# Substitutions in a nanobody against a SpaA-like prealbumin fold protein

The target is a SpaA-like prealbumin fold domain-containing protein from Cytophagales, or possibly a single domain of it.

Target sequence: MSFANFSFTNTDRTDDQIFNTNLKLTVLDEMGNPVEGATIKLYENEEDYNASENHIKEVFKTDKRGRVTIKDLDAEKYFVNVEKGDLNNYMTGNIVGPLENAKLNKANIIIN

Starting nanobody: EVQLVESGGGLVQAGGSLRLSCVASGITISNNFMAWYRQPPGNERDWVATIFGGFTFYADSVKGRFTVSRDNAKNTLYLQMNSLEPEDTATYYCWDQPSEIWGQGTLVTVSS

Modelled complex:
């Protein structure tokens, strides 16, 4: 069962991506500060996630606001590894989903 | 139009307990990253506790004494404060990370 929860806003006109399923991740510490430069890897299944093999797409890094948008996603659910220095999301939730098709999906990930 | 309103502060003897409430209007706070902060007299605002989904996090100074919780049906965040000490004296604020809104604060005074 997922520890990472989606917070979905209703699609407004600026977020409605025709034919594309996108994911905006925000990485925060326990206090709610955005974490710049956190490394993000996405996996399509738990086996690959546990083995740290076959992440999809590139390795992403968060911007100054702790954010990254990952475009053109096909699966409903992803396993996510997020790290910055010694901080990680291992105990704070590693599943993002289910994603809604043709929308900008939003989720927070906490690292500690 | 969007507001967070704290209540439940007051004067209490050391060793006592208080329960703070933060009622949200104009937004739904279910599963949001939310936090309690406090500002002691003459000092900067300090982080106290965070709730996000099923996870809670606490500053070391309040662990074991304070409990953050949320009632989604009442759209309300709570802070249960037990074993209060004079250094807990502060104005307590709730914060909603997605909206970046702060409440107006509720004063807690702990007498020795």

The site on the target combines strand residues L28, R67, K106, N108 and I110 with loop residues D29 to G32, R65, T92 and N112. The nanobody, numbered sequentially along its chain, meets it with all three CDRs and with framework residues Y37 and W47. All structures and outcomes here are computed predictions, plausible but untested by experiment.

## N32T, T50N and F57Y

In the starting nanobody's CDR2, T50 hydrogen-bonds to the backbone of target E30, and F57 lies against target E30, T92 and I110. N32, in CDR1, has no lasting contact. With all three substituted, the design is predicted to bind far more weakly and cannot be placed reliably. Asparagine may misplace the hydrogen bond, or the tyrosine hydroxyl may fit poorly, but their effects cannot be separated.

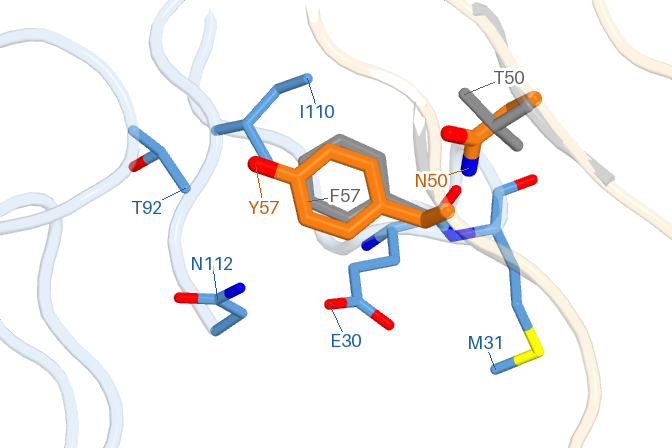
F57Y and T50N laid onto the earlier pose near target E30, T92 and I110, with old side chains gray, new ones orange and target residues blue. Here and below, any dashes link polar atoms that lie close in one sampled model; a bond that most other predictions lack is treated as absent in the text.

## F52K, G53S and F55Y

These substitutions all fall in CDR2, where F52 rests on target N108 and I110, F55 leans on target T92, and G53 has no regular partner. The design scores far below the start, and its position on the target is uncertain. A charged lysine beside the target's nonpolar I110 is one plausible cause.

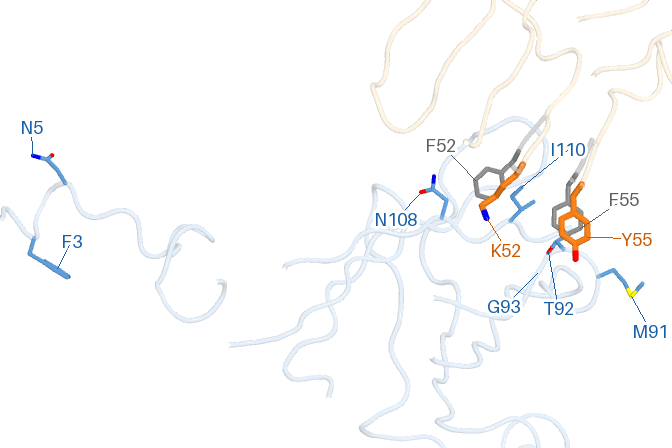
F52K and F55Y with target residues including T92, N108 and I110.

## F55L

Leucine replaces the CDR2 ring that leans on target T92. The predicted effect is positive, and this becomes the working design. L55 keeps the same partner, so the contacts do not explain the gain, though a smaller side chain may settle more easily against this loop.

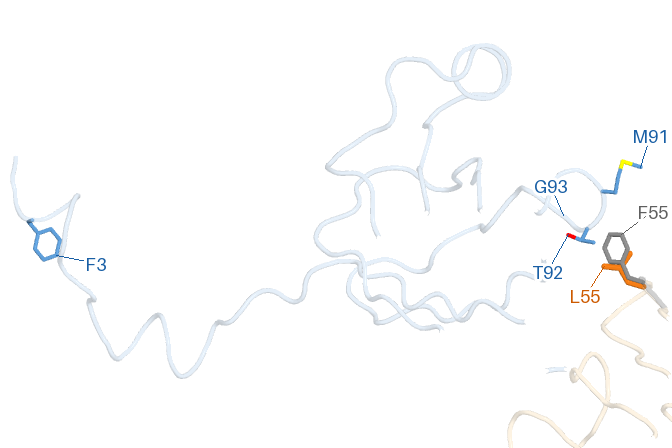
F55L beside target F3, M91, T92 and G93.

## F52D

Aspartate takes the place of the CDR2 phenylalanine covering target N108 and I110. The substitution is expected to reduce affinity sharply, and no dependable pose emerges. It probably strips nonpolar cover from the target's isoleucine while putting a carboxylate where water is scarce.

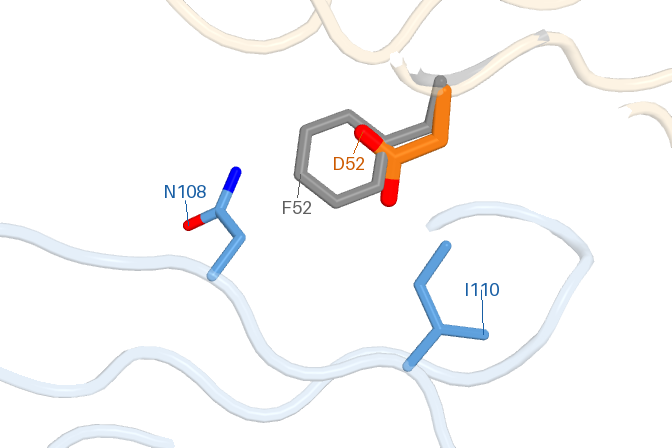
F52D laid onto the earlier pose, beside target N108 and I110.

## P98E

P98 sits in CDR3 without consistently touching the target. The glutamate version outperforms the working design in silico and is carried forward with L55. E98 has no steady contact either, so any explanation is tentative: removing proline may relax the loop, or the negative charge may suit a site containing arginine and lysine.

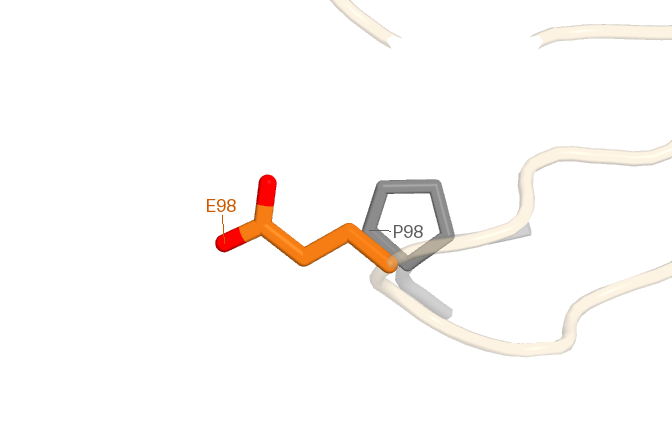
P98E, with no target residue close enough to draw.

## L55I

The CDR2 leucine against target T92 is exchanged for its isomer. This design is predicted to bind more weakly, so leucine stays. I55 still meets the same threonine, but branching next to the backbone may suit this part of CDR2 less well.

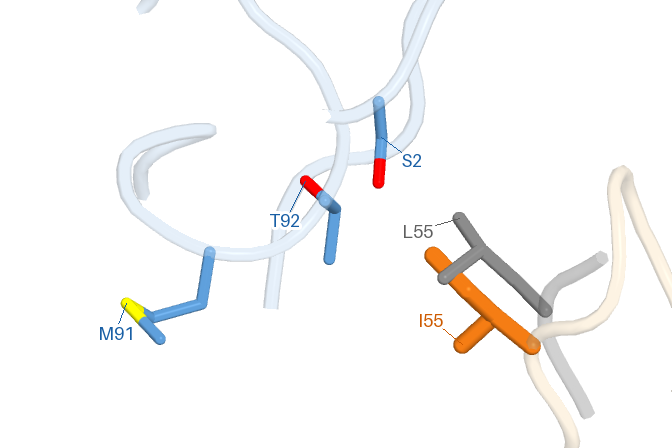
L55I beside target S2, M91 and T92.

## T28I

The nanobody's T28, a CDR1 residue with no stable target contact, becomes isoleucine. Predicted affinity is essentially unchanged, and the working design keeps threonine. The isoleucine also stays clear of the target, which likely explains the indifference.

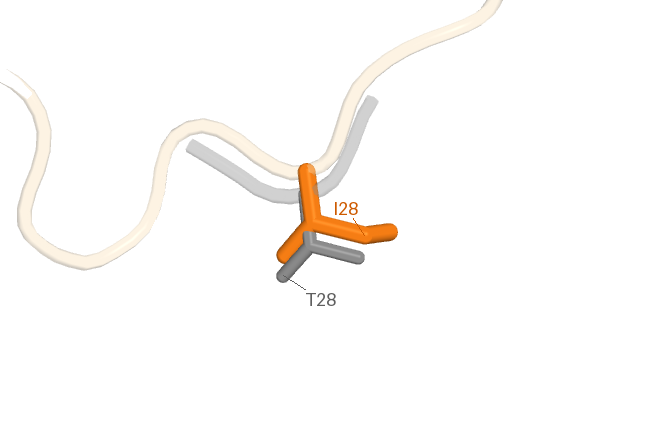
T28I, with no target residue within drawing distance.

## F33N, L55P and Q97M

Each CDR receives a substitution. F33 nestles among target L28, M31, G32 and I110, while L55 meets target T92, and Q97 touches target L28 and hydrogen-bonds to target N108. The predicted effect is strongly negative, leaving no trustworthy pose. Losing the ring from that largely nonpolar patch is a natural suspect, although the other substitutions may contribute.

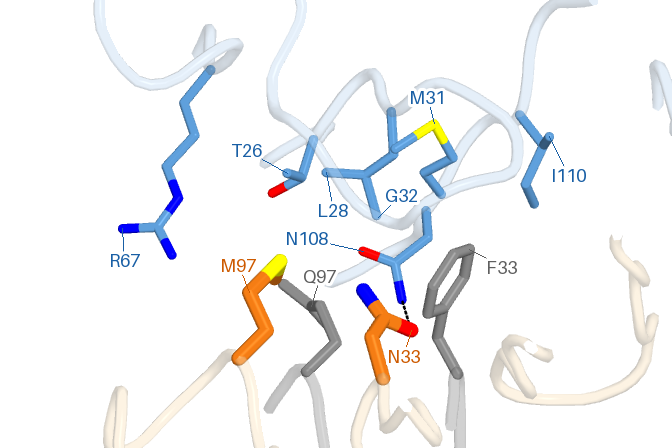
F33N and Q97M with target residues including L28, M31, G32, N108 and I110.

## G53N

G53 adjoins the nanobody's F52 in CDR2 but makes no steady contact itself. With asparagine there, the design scores about level with the working design and is not adopted. N53 finds no partner, and the loop apparently has room for a side chain.

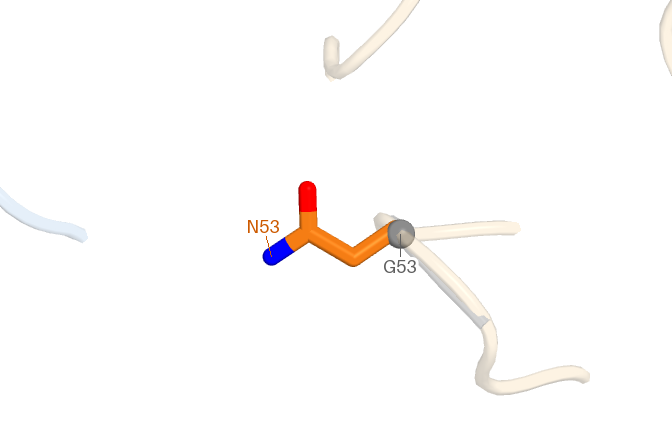
G53N, with no target residue near enough to show.

## F52H, L55P and Q97R

Here the residues replaced are F52, over target N108 and I110, L55, on target T92, and Q97, which links target L28 and N108. The combination underperforms in silico.

H52 retains both partners and adds a hydrogen bond to target N108, whereas P55 only grazes target T92. R97 lies along target L28 and G32, trading the glutamine's hydrogen bond for one to that glycine's backbone, but it also brings positive charge close to target R67. Repulsion and thinner packing may outweigh the new bonds.

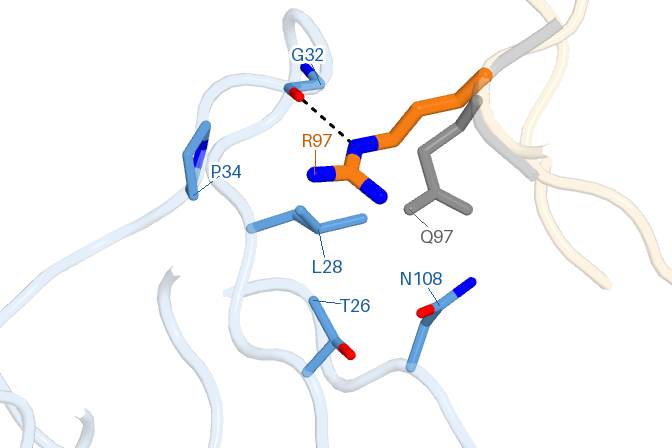
Q97R among target T26, L28, G32, P34 and N108.

## F57K

Lysine replaces the CDR2 ring that spans target E30, T92 and I110. The design is predicted to bind much more weakly, with no reliable placement. Although lysine could in principle pair with the target's glutamate, this spot seems to need a broad nonpolar face.

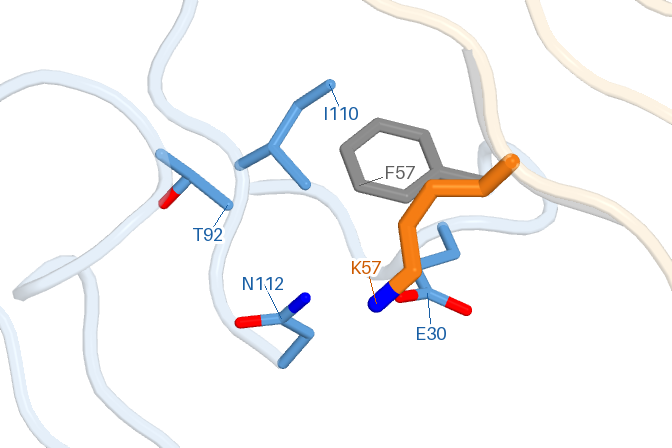
F57K laid onto the earlier pose, near target E30, T92, I110 and N112.

## F33W, L55K and F57I

This design enlarges F33 on the patch around target L28, puts a charge where L55 meets target T92, and removes the F57 ring from target E30, T92 and I110. It scores far below the working design. No clear pose is available to show why, but tryptophan may crowd its patch while CDR2 loses packing.

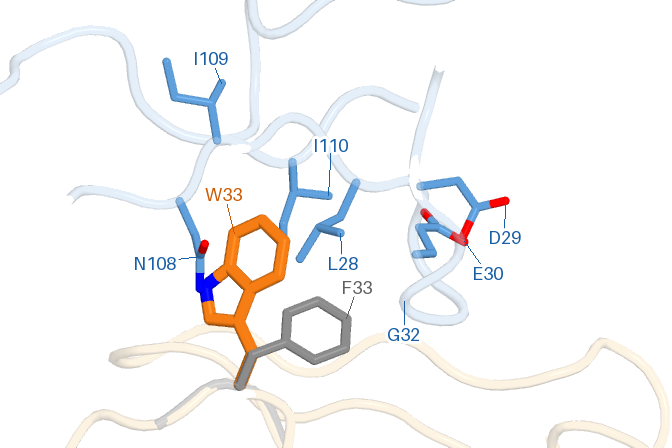
F33W laid onto the earlier pose, with target residues including L28, G32 and I110.

## T28I, F52L and S99N

Of these nanobody residues, only F52 steadily touches the target, at N108 and I110; T28 in CDR1 and S99 in CDR3 do not. The design is predicted to bind more tightly, and all three substitutions join L55 and E98 in the working design.

L52 keeps both partners, while the nanobody's I28 and N99 gain none. Since T28I alone was neutral, a better fit by leucine is an attractive explanation, though this design does not isolate it.

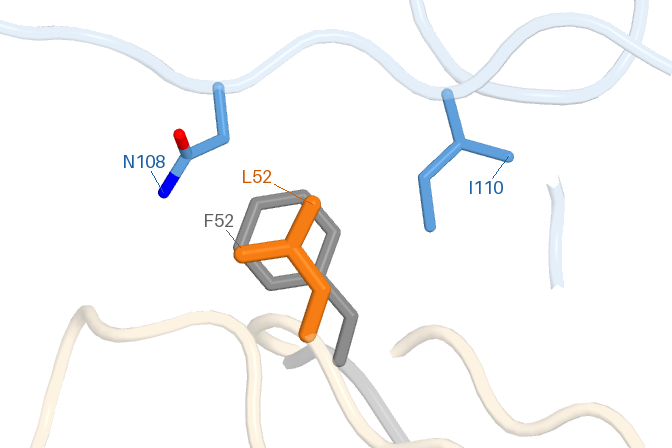
F52L beside target N108 and I110.

## F33I, T50E and F57Y

All three positions face the target's E30 to G32 loop: F33 covers its methionine and glycine, T50 bonds to its backbone, and F57 flanks its glutamate. The substitutions are expected to reduce affinity greatly, and the pose becomes uncertain. A new carboxylate near target D29 and E30 could be repelled, and either ring change could add to the cost.

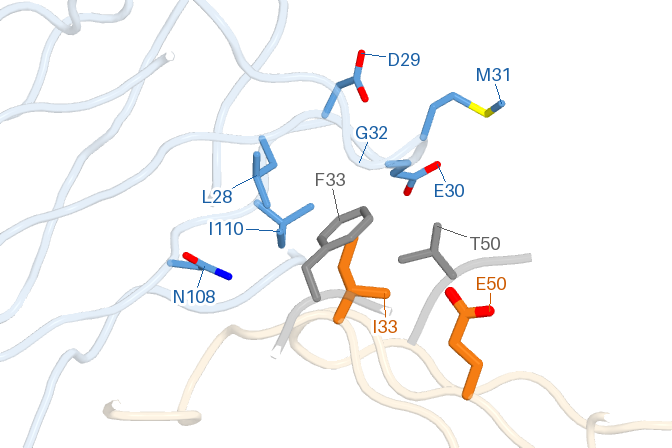
F33I and T50E with target L28 to G32, N108 and I110.

## N31Q, F33H and F57G

The nanobody's N31, in CDR1, just brushes target N108, while F33 and F57 both press on target I110 and the loop around target M31. This design underperforms by a wide margin in silico and yields no convincing pose. Making one ring polar and deleting the other probably removes much of the hydrophobic contact.

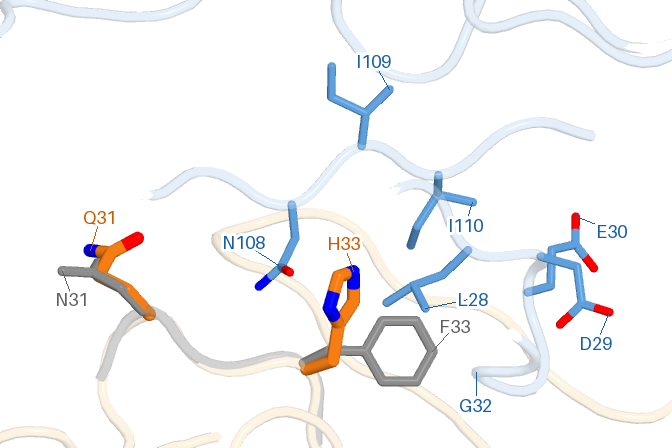
F33H and N31Q laid onto the earlier pose, with target residues including L28, G32, N108 and I110.

## I28T, G53N and E98P

Two reversions accompany G53N. The nanobody's I28 and G53 have no steady partners, while E98 now lightly touches target R67 and K106. The predicted effect is strongly negative.

None of the replacements holds a contact. Because exchanges at 28 and 53 were neutral earlier and P98E helped, the proline is the likeliest cause, perhaps through lost electrostatic attraction or a stiffer CDR3. Such faint contacts hardly explain the size of the drop.

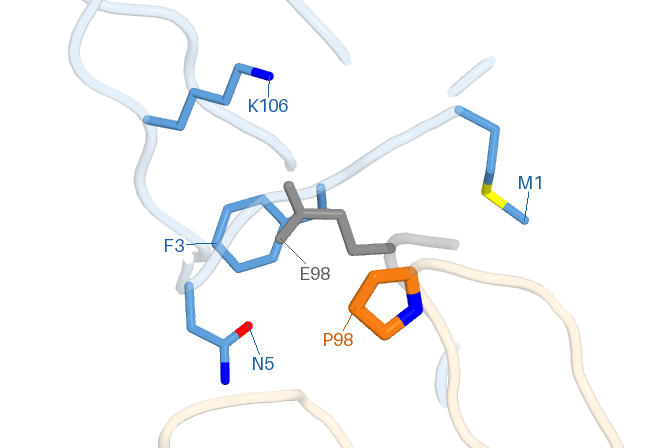
E98P with target M1, F3, N5 and K106.

## L52F

Phenylalanine returns to CDR2 in place of the leucine on target N108 and I110. The design scores below the working design, which keeps L52. The ring reaches the same residues, so the preference probably reflects shape. This single reversion supports a contribution from F52L to the earlier gain, while leaving the role of S99N open.

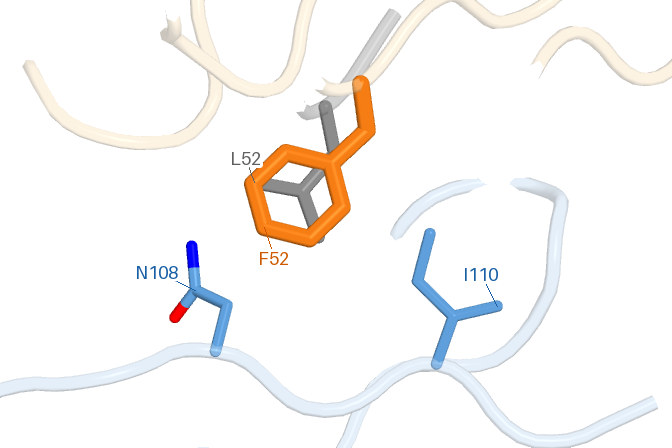
L52F beside target N108 and I110.

## Q97N

In the working design, Q97 of CDR3 rests on target L28, without its earlier hydrogen bond to target N108. Shortening it by one methylene is expected to reduce affinity. N97 only skims target L28 and G32, and the nanobody's W95 loses its contact with that glycine, suggesting that glutamine's reach helps seat CDR3.

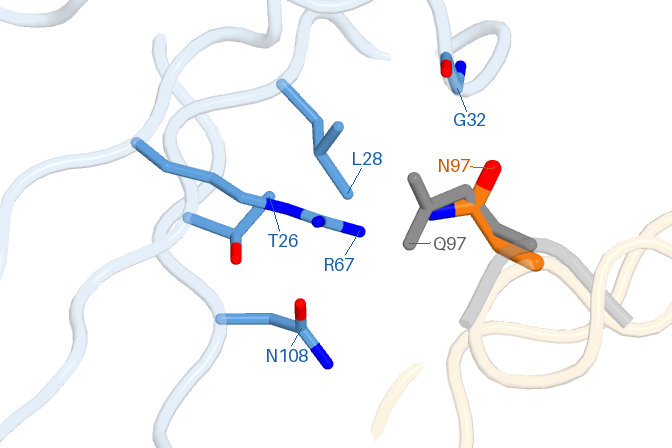
Q97N near target T26, L28, G32, R67 and N108.

## L55I alongside L52

Isoleucine again replaces the leucine on target T92, now with L52 nearby in CDR2. The predicted effect is negative, and L55 remains. The contact survives, as it did before, so the repeated result hints at a preference for leucine's shape in both backgrounds.

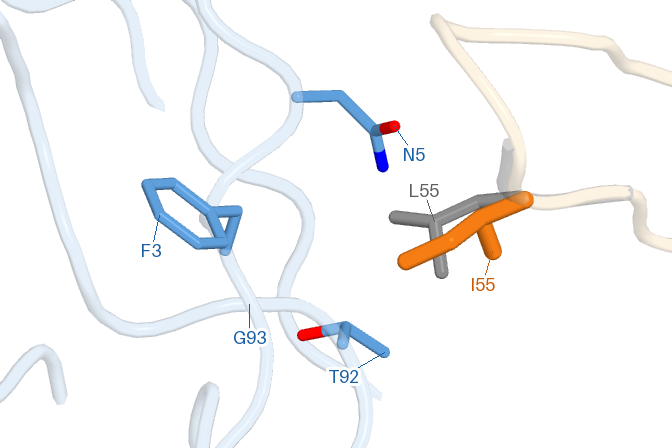
L55I, with the old binder laid onto the new pose, near target F3, N5, T92 and G93.

## T28I, F52L, F55L, P98E and S99N together

The best design carries these five substitutions and is predicted to bind far more tightly than the start. Its confidently modelled interface retains most of the original contacts and includes a salt bridge from the nanobody's unchanged E100 to target R65.

Final sequence: EVQLVESGGGLVQAGGSLRLSCVASGIIISNNFMAWYRQPPGNERDWVATILGGLTFYADSVKGRFTVSRDNAKNTLYLQMNSLEPEDTATYYCWDQENEIWGQGTLVTVSS

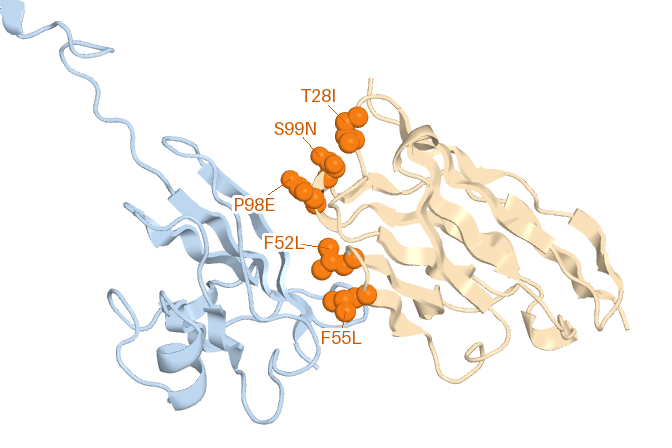
The final complex, with the target pale blue, the nanobody pale orange and side chains that differ from the start as orange spheres.

## What the target wants

The predictions favor nonpolar cover over target L28, M31 and I110. Phenylalanines at nanobody positions 33 and 57 supply much of it, although F33 was only ever replaced alongside other residues. Leucine is preferred to phenylalanine at nanobody positions 52 and 55, and to isoleucine at 55. The nanobody's Y37 and T50 hydrogen-bond to the backbone of target M31 and E30 respectively, with its W47 and W95 packed around that loop, but none of these four was tested alone.

In CDR3, the predictions favor glutamine over asparagine at 97 and glutamate over proline at 98, with acidic side chains facing the target's basic residues. They argue against aspartate at 52, lysine at 57 and, less certainly, positive charge near target R67.